A proline held between two histidines gives this binding site its most recognizable feature: a rigid, greasy step with an aromatic ring on either side. Around it lie strands rich in polar groups and loops carrying several acidic residues. The site belongs to 6-carboxy-5,6,7,8-tetrahydropterin synthase from Clostridium, and the binder is a 64-residue miniprotein. Everything below, structures and rankings alike, is the output of a structure prediction model, and no experiment has checked it.

Target sequence: MNTYYKFKFYINGRHSVTFGTNKSNIHPHTWEVVLIMKTKLDEEVNFTIFEKKLEEYFSNYEGKYLNELDEFIDINPTMENMGKILCEDIKALVDDEVLILKKIEISENPMRTYIIETI

Starting binder sequence: SEVEENLRWWRDDVREARARGEPLTRNELAALQNPAAYFQFYFARRGASPEDAADLQLILDALQ

The predicted pose of the binder on its target:
Amino acid sequence: MNTYYKFKFYINGRHSVTFGTNKSNIHPHTWEVVLIMKTKLDEEVNFTIFEKKLEEYFSNYEGKYLNELDEFIDINPTMENMGKILCEDIKALVDDEVLILKKIEISENPMRTYIIETI
Amino acid sequence: SEVEENLRWWRDDVREARARGEPLTRNELAALQNPAAYFQFYFARRGASPEDAADLQLILDALQ
């Protein structure tokens, strides 16, 4: 039997994206981010501490114009590039020995979701 | 704050759509789903000013 935890967070921010010669106007999105995680065997999880750690991480994006953030100075802040950066950051953030990130999903709206599986 | 400024943007977007006098498009409805969910949770934890509550309600009404 395989068991997983699903955590859901939002990033409420603004961005501008470039495709070819066209740069969009600055506009907001509320990105939904879903994290699928697995515990290591015989491990107990302090969810209060863990969820607060994730909440603090996501707060760094709250209300921001993403193009101004260091990670996006030279990277087009598309949903896909955001997802890749979040995946690497969260893998490092949860490099304790209890939870392992297995999958991240990011969407600007429910009709289209970008999915990254680790490994 | 910058977070509440984004709420105003969504409110204005709804107002503009309503001013056309036509039903919201599929893309307009989809675009409101995540903001609606986020701000409901955001204000449940922090409380909402009367202005914020009214703006959120406008968005929620558009989704019904």

In the target, the proline is Pro28 and its neighbours are His27 and His29. Two binder helices cover the site. In the first, Trp9 packs on His27 and Pro28, while Trp10 packs on Pro28 and His29. In the second, Asn34, Pro35, Tyr38 and Phe39 face the target's Tyr10, Asn12 and Thr30. Each mutant is compared with the baseline, meaning the best design so far, and replaces it only by ranking higher.

What happens with Tyr38→Asp? In the baseline, this second-helix tyrosine packs on the target's Tyr10, Asn12, Thr30 and Glu62, and also hydrogen-bonds to Glu62.

Result: the mutant ranks far lower, and the baseline stays. The model no longer settles on a believable placement, so no new contacts can be read. A likely reason is charge: Asp puts a negative group where the neighbour, Glu62, is also negative.

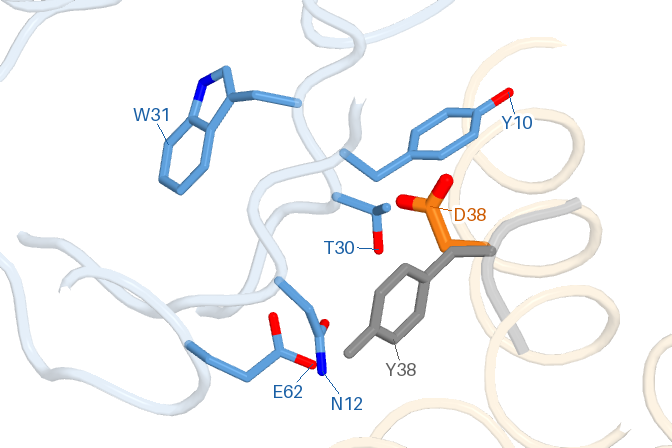
Tyr38→Asp laid onto the earlier pose, with the old side chain gray, the new one orange, and the target's Tyr10, Asn12, Thr30, Trp31 and Glu62 blue. These views use one predicted model apiece and draw its polar contacts as dashes; the discussion ignores those that don't recur across predictions.

How does the triple mutant Asn6→Leu/Asn34→Arg/Pro35→Leu compare? Asn6, in the first helix, packs on the target's Asn12 and Pro28. Asn34 packs on Tyr10 and Thr30, and its side chain hydrogen-bonds to the backbone of Thr30, Ser107 and Glu108. Pro35 packs on Thr30.

Result: it underperforms the baseline by a wide margin in silico, so the baseline is unchanged. The complex again lacks a trustworthy pose. Leu cannot replace the polar bonding of Asn, which may matter, but the three mutations came together and none can be singled out.

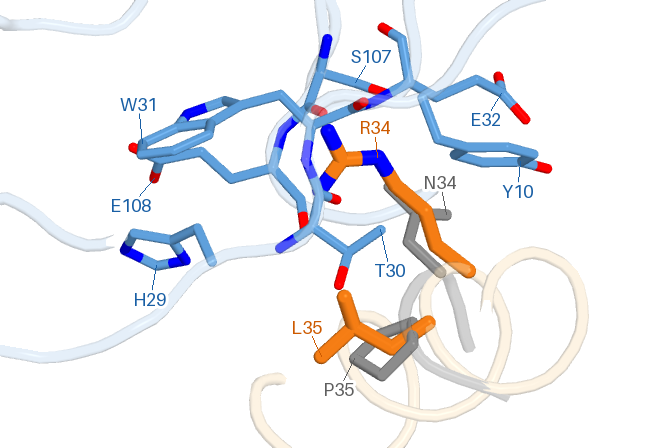
Asn34→Arg and Pro35→Leu laid onto the earlier pose, near the target's Tyr10, His29, Thr30, Trp31, Glu32, Ser107 and Glu108.

Does Arg45→Met change the ranking? Arg45, further along the second helix, forms a salt bridge with the target's Glu55.

Result: the mutant ranks level with the baseline, which is kept. Met45 finds no lasting contact on the target. Losing the charge pair costs nothing visible, so that salt bridge probably adds little to the predicted binding here.

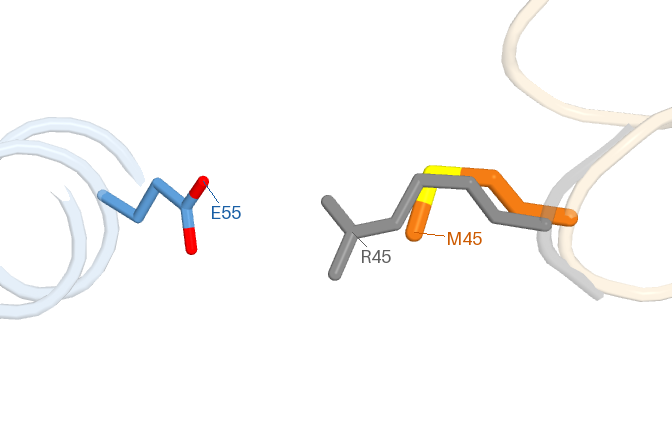
Arg45→Met beside the target's Glu55.

What does Phe39→Ile do? Phe39 packs on the target's Asn12 from the second helix.

Result: the mutant falls far below the baseline, which remains in place. No dependable arrangement of the two chains emerges. Ile is greasy but has no aromatic ring, so the loss of that flat surface is a plausible cause.

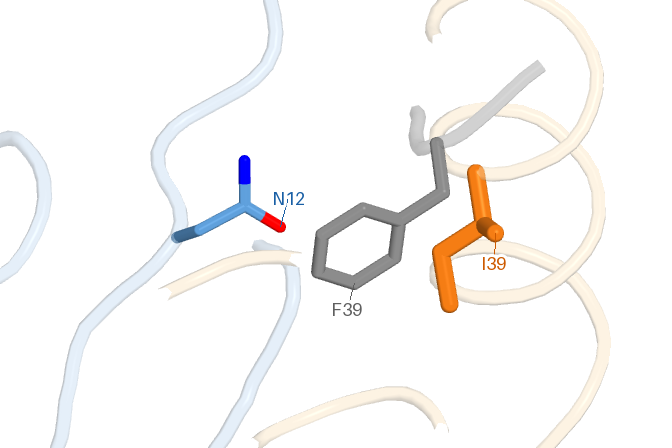
Phe39→Ile beside the target's Asn12.

And Asn34→Glu, this time alone? The asparagine packs on the target's Tyr10 and Thr30 and bonds to the backbone of Thr30, Ser107 and Glu108.

Result: it ranks far lower than the baseline, which carries on. The predicted pose is too uncertain to interpret. Glu is both longer than Asn and negatively charged, so either poor fit or charge may be to blame.

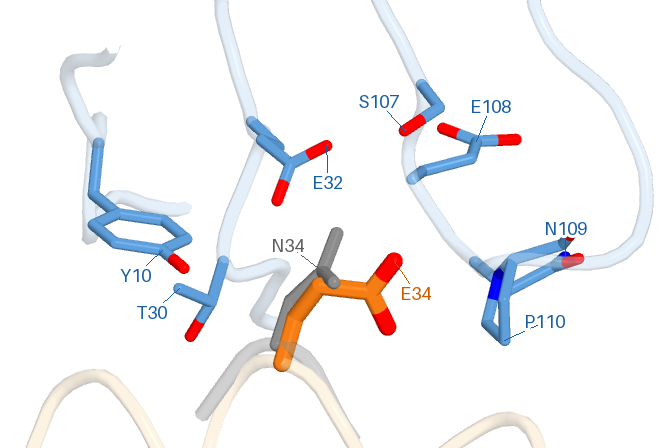
Asn34→Glu among the target's Tyr10, Thr30, Glu32, Ser107, Glu108, Asn109 and Pro110.

How does Pro35→Tyr fare? Pro35 is a compact residue packing on the target's Thr30.

Result: the mutant underperforms badly in silico, and the baseline holds. The model offers no placement it trusts. Tyr is much bulkier than Pro, so crowding is the likely trouble.

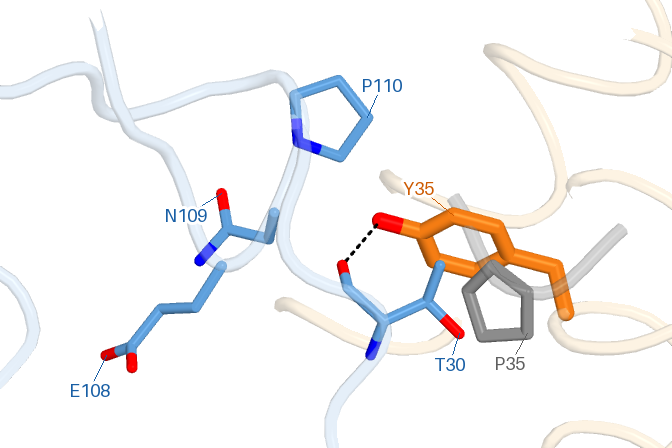
Pro35→Tyr near the target's Thr30, Glu108, Asn109 and Pro110.

What if position 39 turns polar, with Phe39→Gln? The residue being replaced is the same phenylalanine that packs on the target's Asn12.

Result: the mutant ranks lower, though not by the widest kind of margin, and the baseline stays. The binder is now predicted in a different pose, and Gln39 keeps no steady hold on the target. Gln is polar but lacks a ring, which suggests that polarity alone does not replace the aromatic surface.

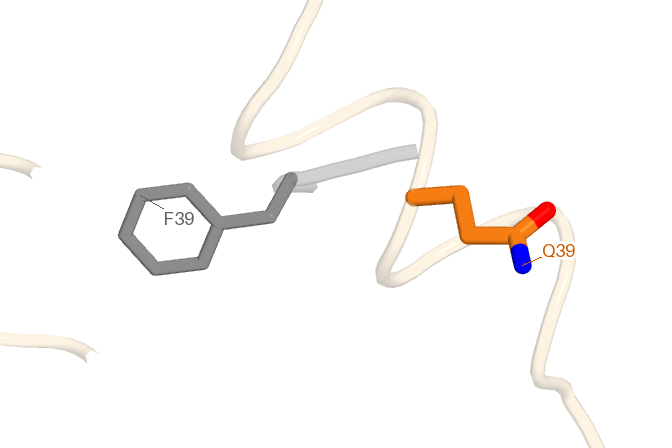
Phe39→Gln with the old binder laid onto the new pose, where no target residue is close enough to be drawn.

Can another ring serve at position 38, as in Tyr38→His? The tyrosine touches the target's Tyr10, Asn12, Thr30 and Glu62, with a hydrogen bond to Glu62.

Result: this one also ranks lower, and the baseline is retained. The docked arrangement is not reliable enough to give contacts. His is aromatic and polar but smaller than Tyr, so it may simply fill the space less well.

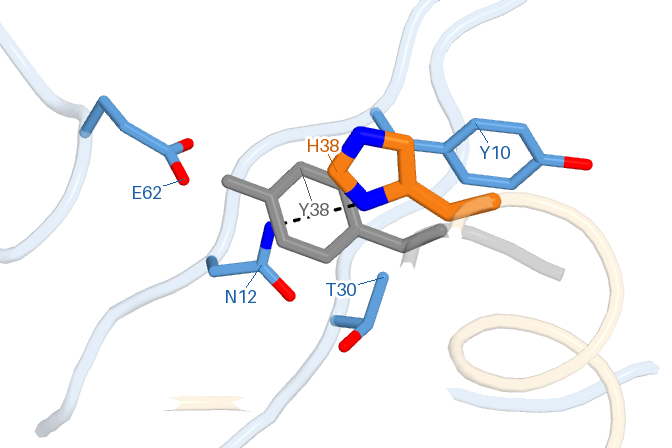
Tyr38→His near the target's Tyr10, Asn12, Thr30 and Glu62.

What about a greasy, ringless side chain, Tyr38→Ile? The starting contacts are the same: packing on the target's Tyr10, Asn12, Thr30 and Glu62, plus the bond to Glu62.

Result: the mutant ranks far lower, leaving the baseline as it was. No firm pose appears. Ile has neither an aromatic ring nor a polar group to bond with Glu62, and either lack could account for the drop.

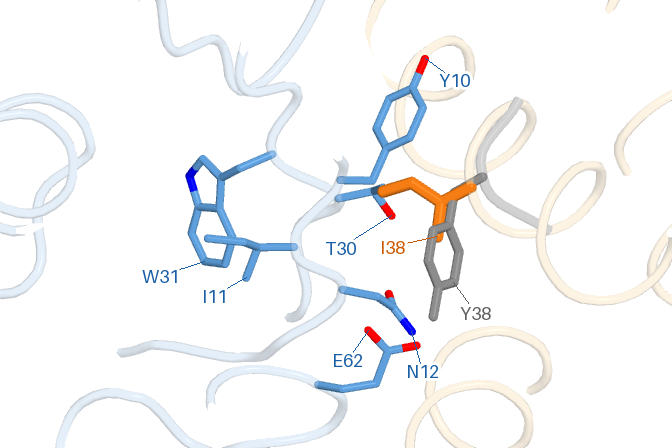
Tyr38→Ile laid onto the earlier pose, near the target's Tyr10, Ile11, Asn12, Thr30, Trp31 and Glu62.

How does Trp10→Val/Ala37→Trp/Arg45→Ala rank? Trp10 packs on the target's Pro28 and His29, Ala37 just grazes Tyr10, and Arg45 pairs with Glu55.

Result: the mutant underperforms the baseline in silico, and the baseline continues. Val10 still packs on Pro28 but loses His29, Trp37 packs on Tyr10, and Ala45 touches nothing steadily. Asn6 gains bonds to the backbone of Asn12 and Gly13, while Asn34 loses those to Ser107 and Glu108. Val is much smaller than Trp, which may explain part of the loss, but the mutations are not separated.

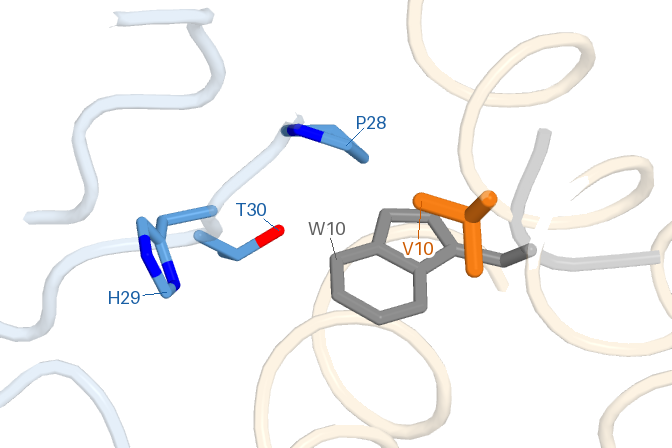
Trp10→Val near the target's Pro28, His29 and Thr30.

What follows from Glu2→Gln/Ala30→Gly/Asn34→Phe? Glu2 packs on the target's Gly63, Ala30 packs on Asn109, and Asn34 has the packing and backbone bonds described earlier.

Result: the mutant ranks higher and becomes the new baseline. Phe34 packs on Tyr10, Thr30, Glu32, Ser107, Glu108, Asn109 and Pro110 of the target. Gln2 reaches Arg14 as well as Gly63, Gly30 only skims Asn109 and Pro110, and the binder's Asn27 gains hydrogen bonds to Asn109. Phe's larger surface probably helps, though the gain belongs to the three mutations jointly.

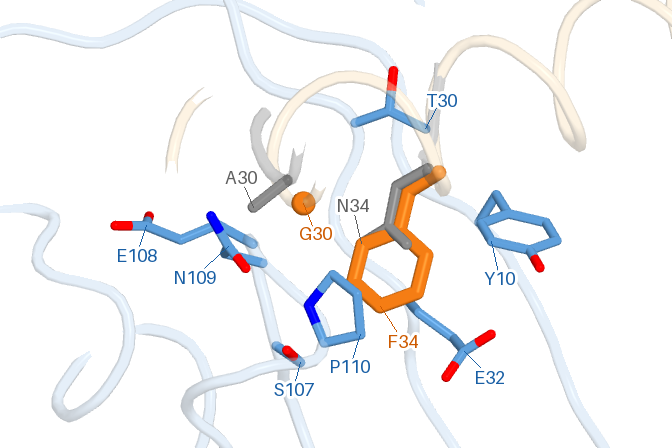
Asn34→Phe and Ala30→Gly among the target's Tyr10, Thr30, Glu32, Ser107, Glu108, Asn109 and Pro110.

From this baseline, what does Gln2→Glu/Asn6→His/Tyr38→Phe do? Gln2 packs on the target's Arg14 and Gly63. Asn6 hydrogen-bonds to Asn12 and packs on Pro28. Tyr38 packs on Tyr10, Asn12 and Thr30 and bonds to Glu62.

Result: it ranks far lower, so the baseline does not move. His6 gains several contacts, including hydrogen bonds to Thr30 and the backbone of His29. Glu2, however, makes only fleeting contact with Glu62 and Gly63, and Phe38 packs on Asn12 alone. Phe lacks the polar group that Tyr offers Glu62, a probable part of the cost, but the drop cannot be assigned to one mutation.

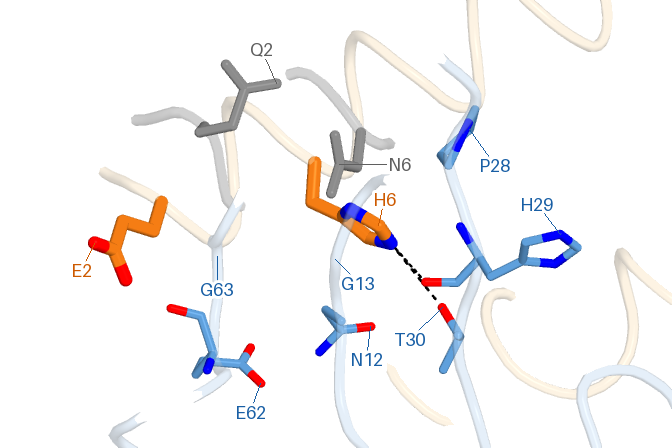
Asn6→His and Gln2→Glu near the target's Asn12, Gly13, Pro28, His29, Thr30, Glu62 and Gly63.

Is Val3→Ser tolerated? Val3, near the start of the first helix, packs on the target's Glu62, and its backbone hydrogen-bonds to Asn12.

Result: the mutant falls far behind the baseline, which is kept. Ser3 hydrogen-bonds to Glu62 but gives up both earlier contacts. Elsewhere, Gln2 loses Arg14, and Asn27 loses its backbone bond to Asn109. Ser is smaller and less greasy than Val, so the lost packing probably outweighs the new bond.

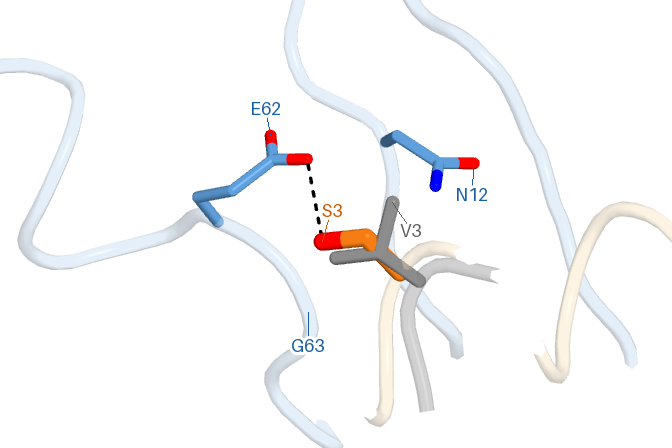
Val3→Ser near the target's Asn12, Glu62 and Gly63.

What does a single added hydroxyl do in Phe39→Tyr? In this baseline, Phe39 only skims the target's Asn12.

Result: the mutant outperforms the baseline by a wide margin in silico and takes its place. Tyr39 hydrogen-bonds to Asn12, and the binder's Arg46 gains a salt bridge with Glu62. Tyr keeps the ring and adds a polar group, which likely suits the polar Asn12.

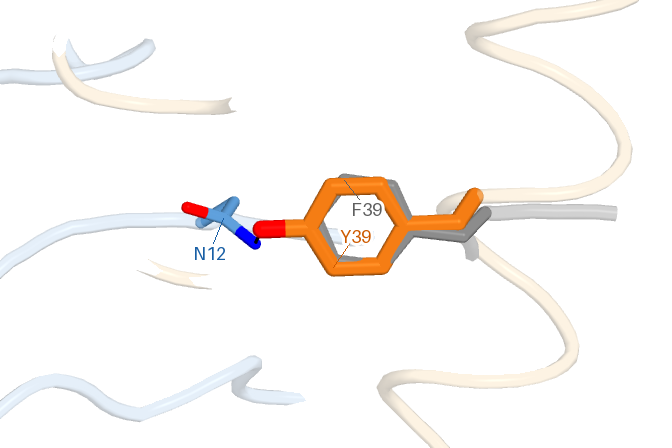
Phe39→Tyr beside the target's Asn12.

How does Arg26→Lys/Phe34→Asp/Arg46→Glu compare? Arg26 packs on the target's Met111, Phe34 covers the broad patch from Tyr10 to Pro110, and Arg46 pairs with Glu62.

Result: the mutant ranks about equal to the baseline, which therefore stays. Lys26 still packs on Met111. Asp34 keeps only Tyr10 and Thr30 and sits close to the like-charged Glu32, while Glu46 has no steady contact. These losses would suggest a lower rank, so the contacts do not explain the tie.

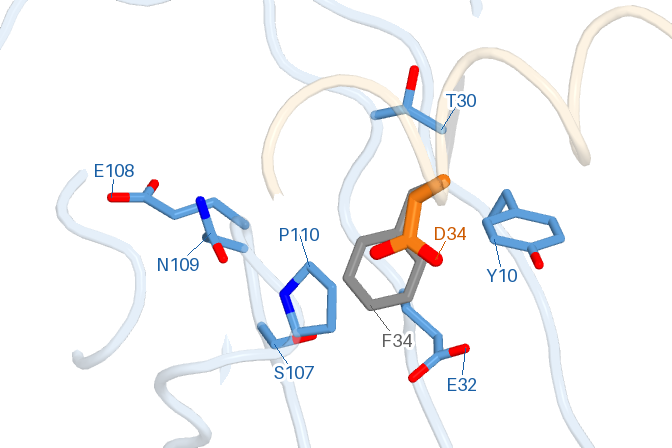
Phe34→Asp among the target's Tyr10, Thr30, Glu32, Ser107, Glu108, Asn109 and Pro110.

What does Phe41→Arg bring? Phe41, in the second helix, has no steady contact with the target.

Result: the mutant ranks higher and is the new baseline. Arg41 forms a salt bridge with the target's Glu55. Opposite charges attract, which is the likely benefit.

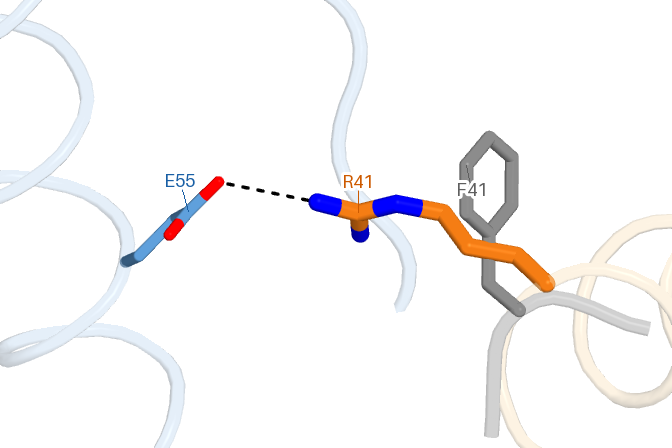
Phe41→Arg beside the target's Glu55.

Where does Gln2→Tyr/Asn6→Asp/Gly30→Tyr land? Gln2 packs on the target's Arg14 and Gly63. Asn6 bonds to Asn12 and packs on Arg14 and Pro28. Gly30 skims Asn109 and Pro110.

Result: far below the baseline, which is retained. Asp6 forms a salt bridge with Arg14 but loses the bond to Asn12. Tyr2 keeps its packing and Tyr30 packs on Pro110 and Met111, yet Trp10 loses His29 and Arg26 loses Met111. Bulk added by the two tyrosines may disturb the fit, but the mutations are not isolated.

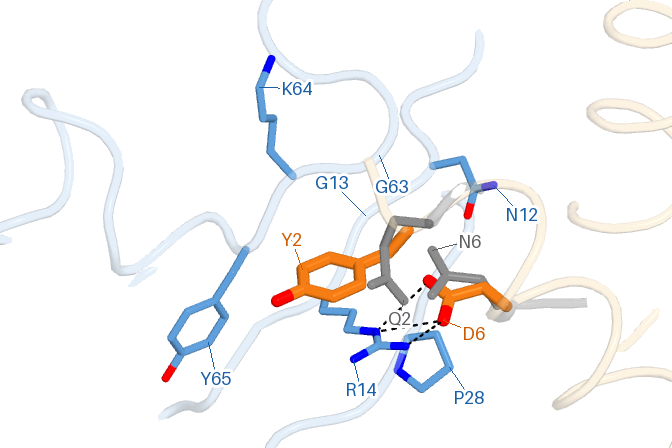
Asn6→Asp and Gln2→Tyr near the target's Asn12, Gly13, Arg14, Pro28, Gly63, Lys64 and Tyr65.

And Trp10→Tyr/Gly30→Ser/Arg46→Ala? Trp10 packs on the target's Pro28 and His29, Gly30 skims Asn109 and Pro110, and Arg46 now only brushes Glu62.

Result: the mutant ranks lower, and the baseline stands. Tyr10 hydrogen-bonds to Thr30 but no longer packs on Pro28 or His29. Ser30 makes only glancing contacts, Ala46 none that last, and Asn27 loses its bonds to Asn109. Tyr's smaller ring system may cover the proline step less well, though the other mutations could contribute.

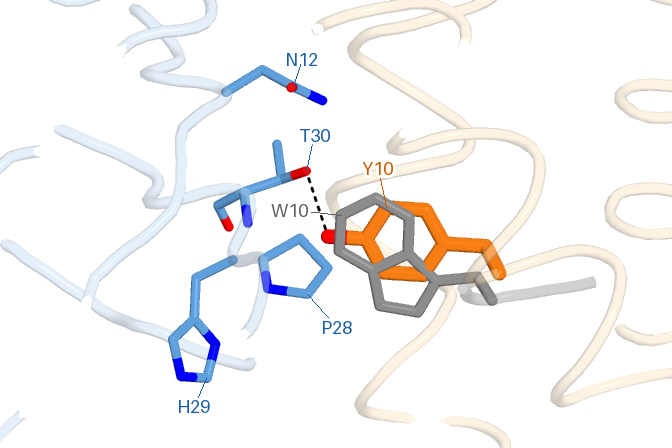
Trp10→Tyr near the target's Asn12, Pro28, His29 and Thr30.

The overall best is the Phe41→Arg mutant, which also carries Glu2→Gln, Ala30→Gly, Asn34→Phe and Phe39→Tyr. It ranks far higher than the starting design, with a confidently predicted interface.

Final binder sequence: SQVEENLRWWRDDVREARARGEPLTRNELGALQFPAAYYQRYFARRGASPEDAADLQLILDALQ

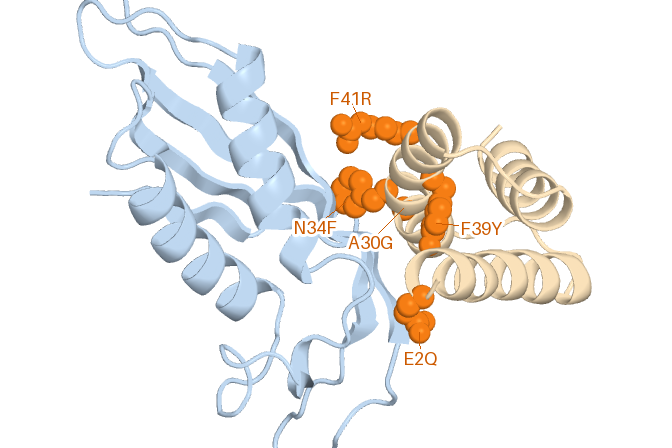
The whole final complex, with the target pale blue, the binder pale orange, and side chains that differ from the start shown as orange spheres.

What, then, does this target want from a binder? The predictions most clearly favor tyrosine at binder positions 38 and 39, where a ring and a polar group together meet Asn12 and Glu62. At 38, Asp, His and Ile each rank lower alone; at 39, Ile and Gln do, and Phe trails Tyr. Position 3 favors greasy Val over Ser, and position 35 favors compact Pro over bulky Tyr. Arg at 41 is favored for pairing with Glu55, whereas 45 tolerates losing its charge.

Other lessons are softer because mutations came together. Trp10 appears to suit Pro28 and His29, and Asn6 to suit Asn12, since every mutant changing either ranks lower. Gln2, Gly30 and Phe34 arrive as a successful group, but Phe34 is not proven essential, as a mutant with Asp there ties. Trp9, packed on His27 and Pro28, is never tested. The predictions advise against trading broad packing for an isolated new bond, and against crowding position 35 or placing acid beside Glu62.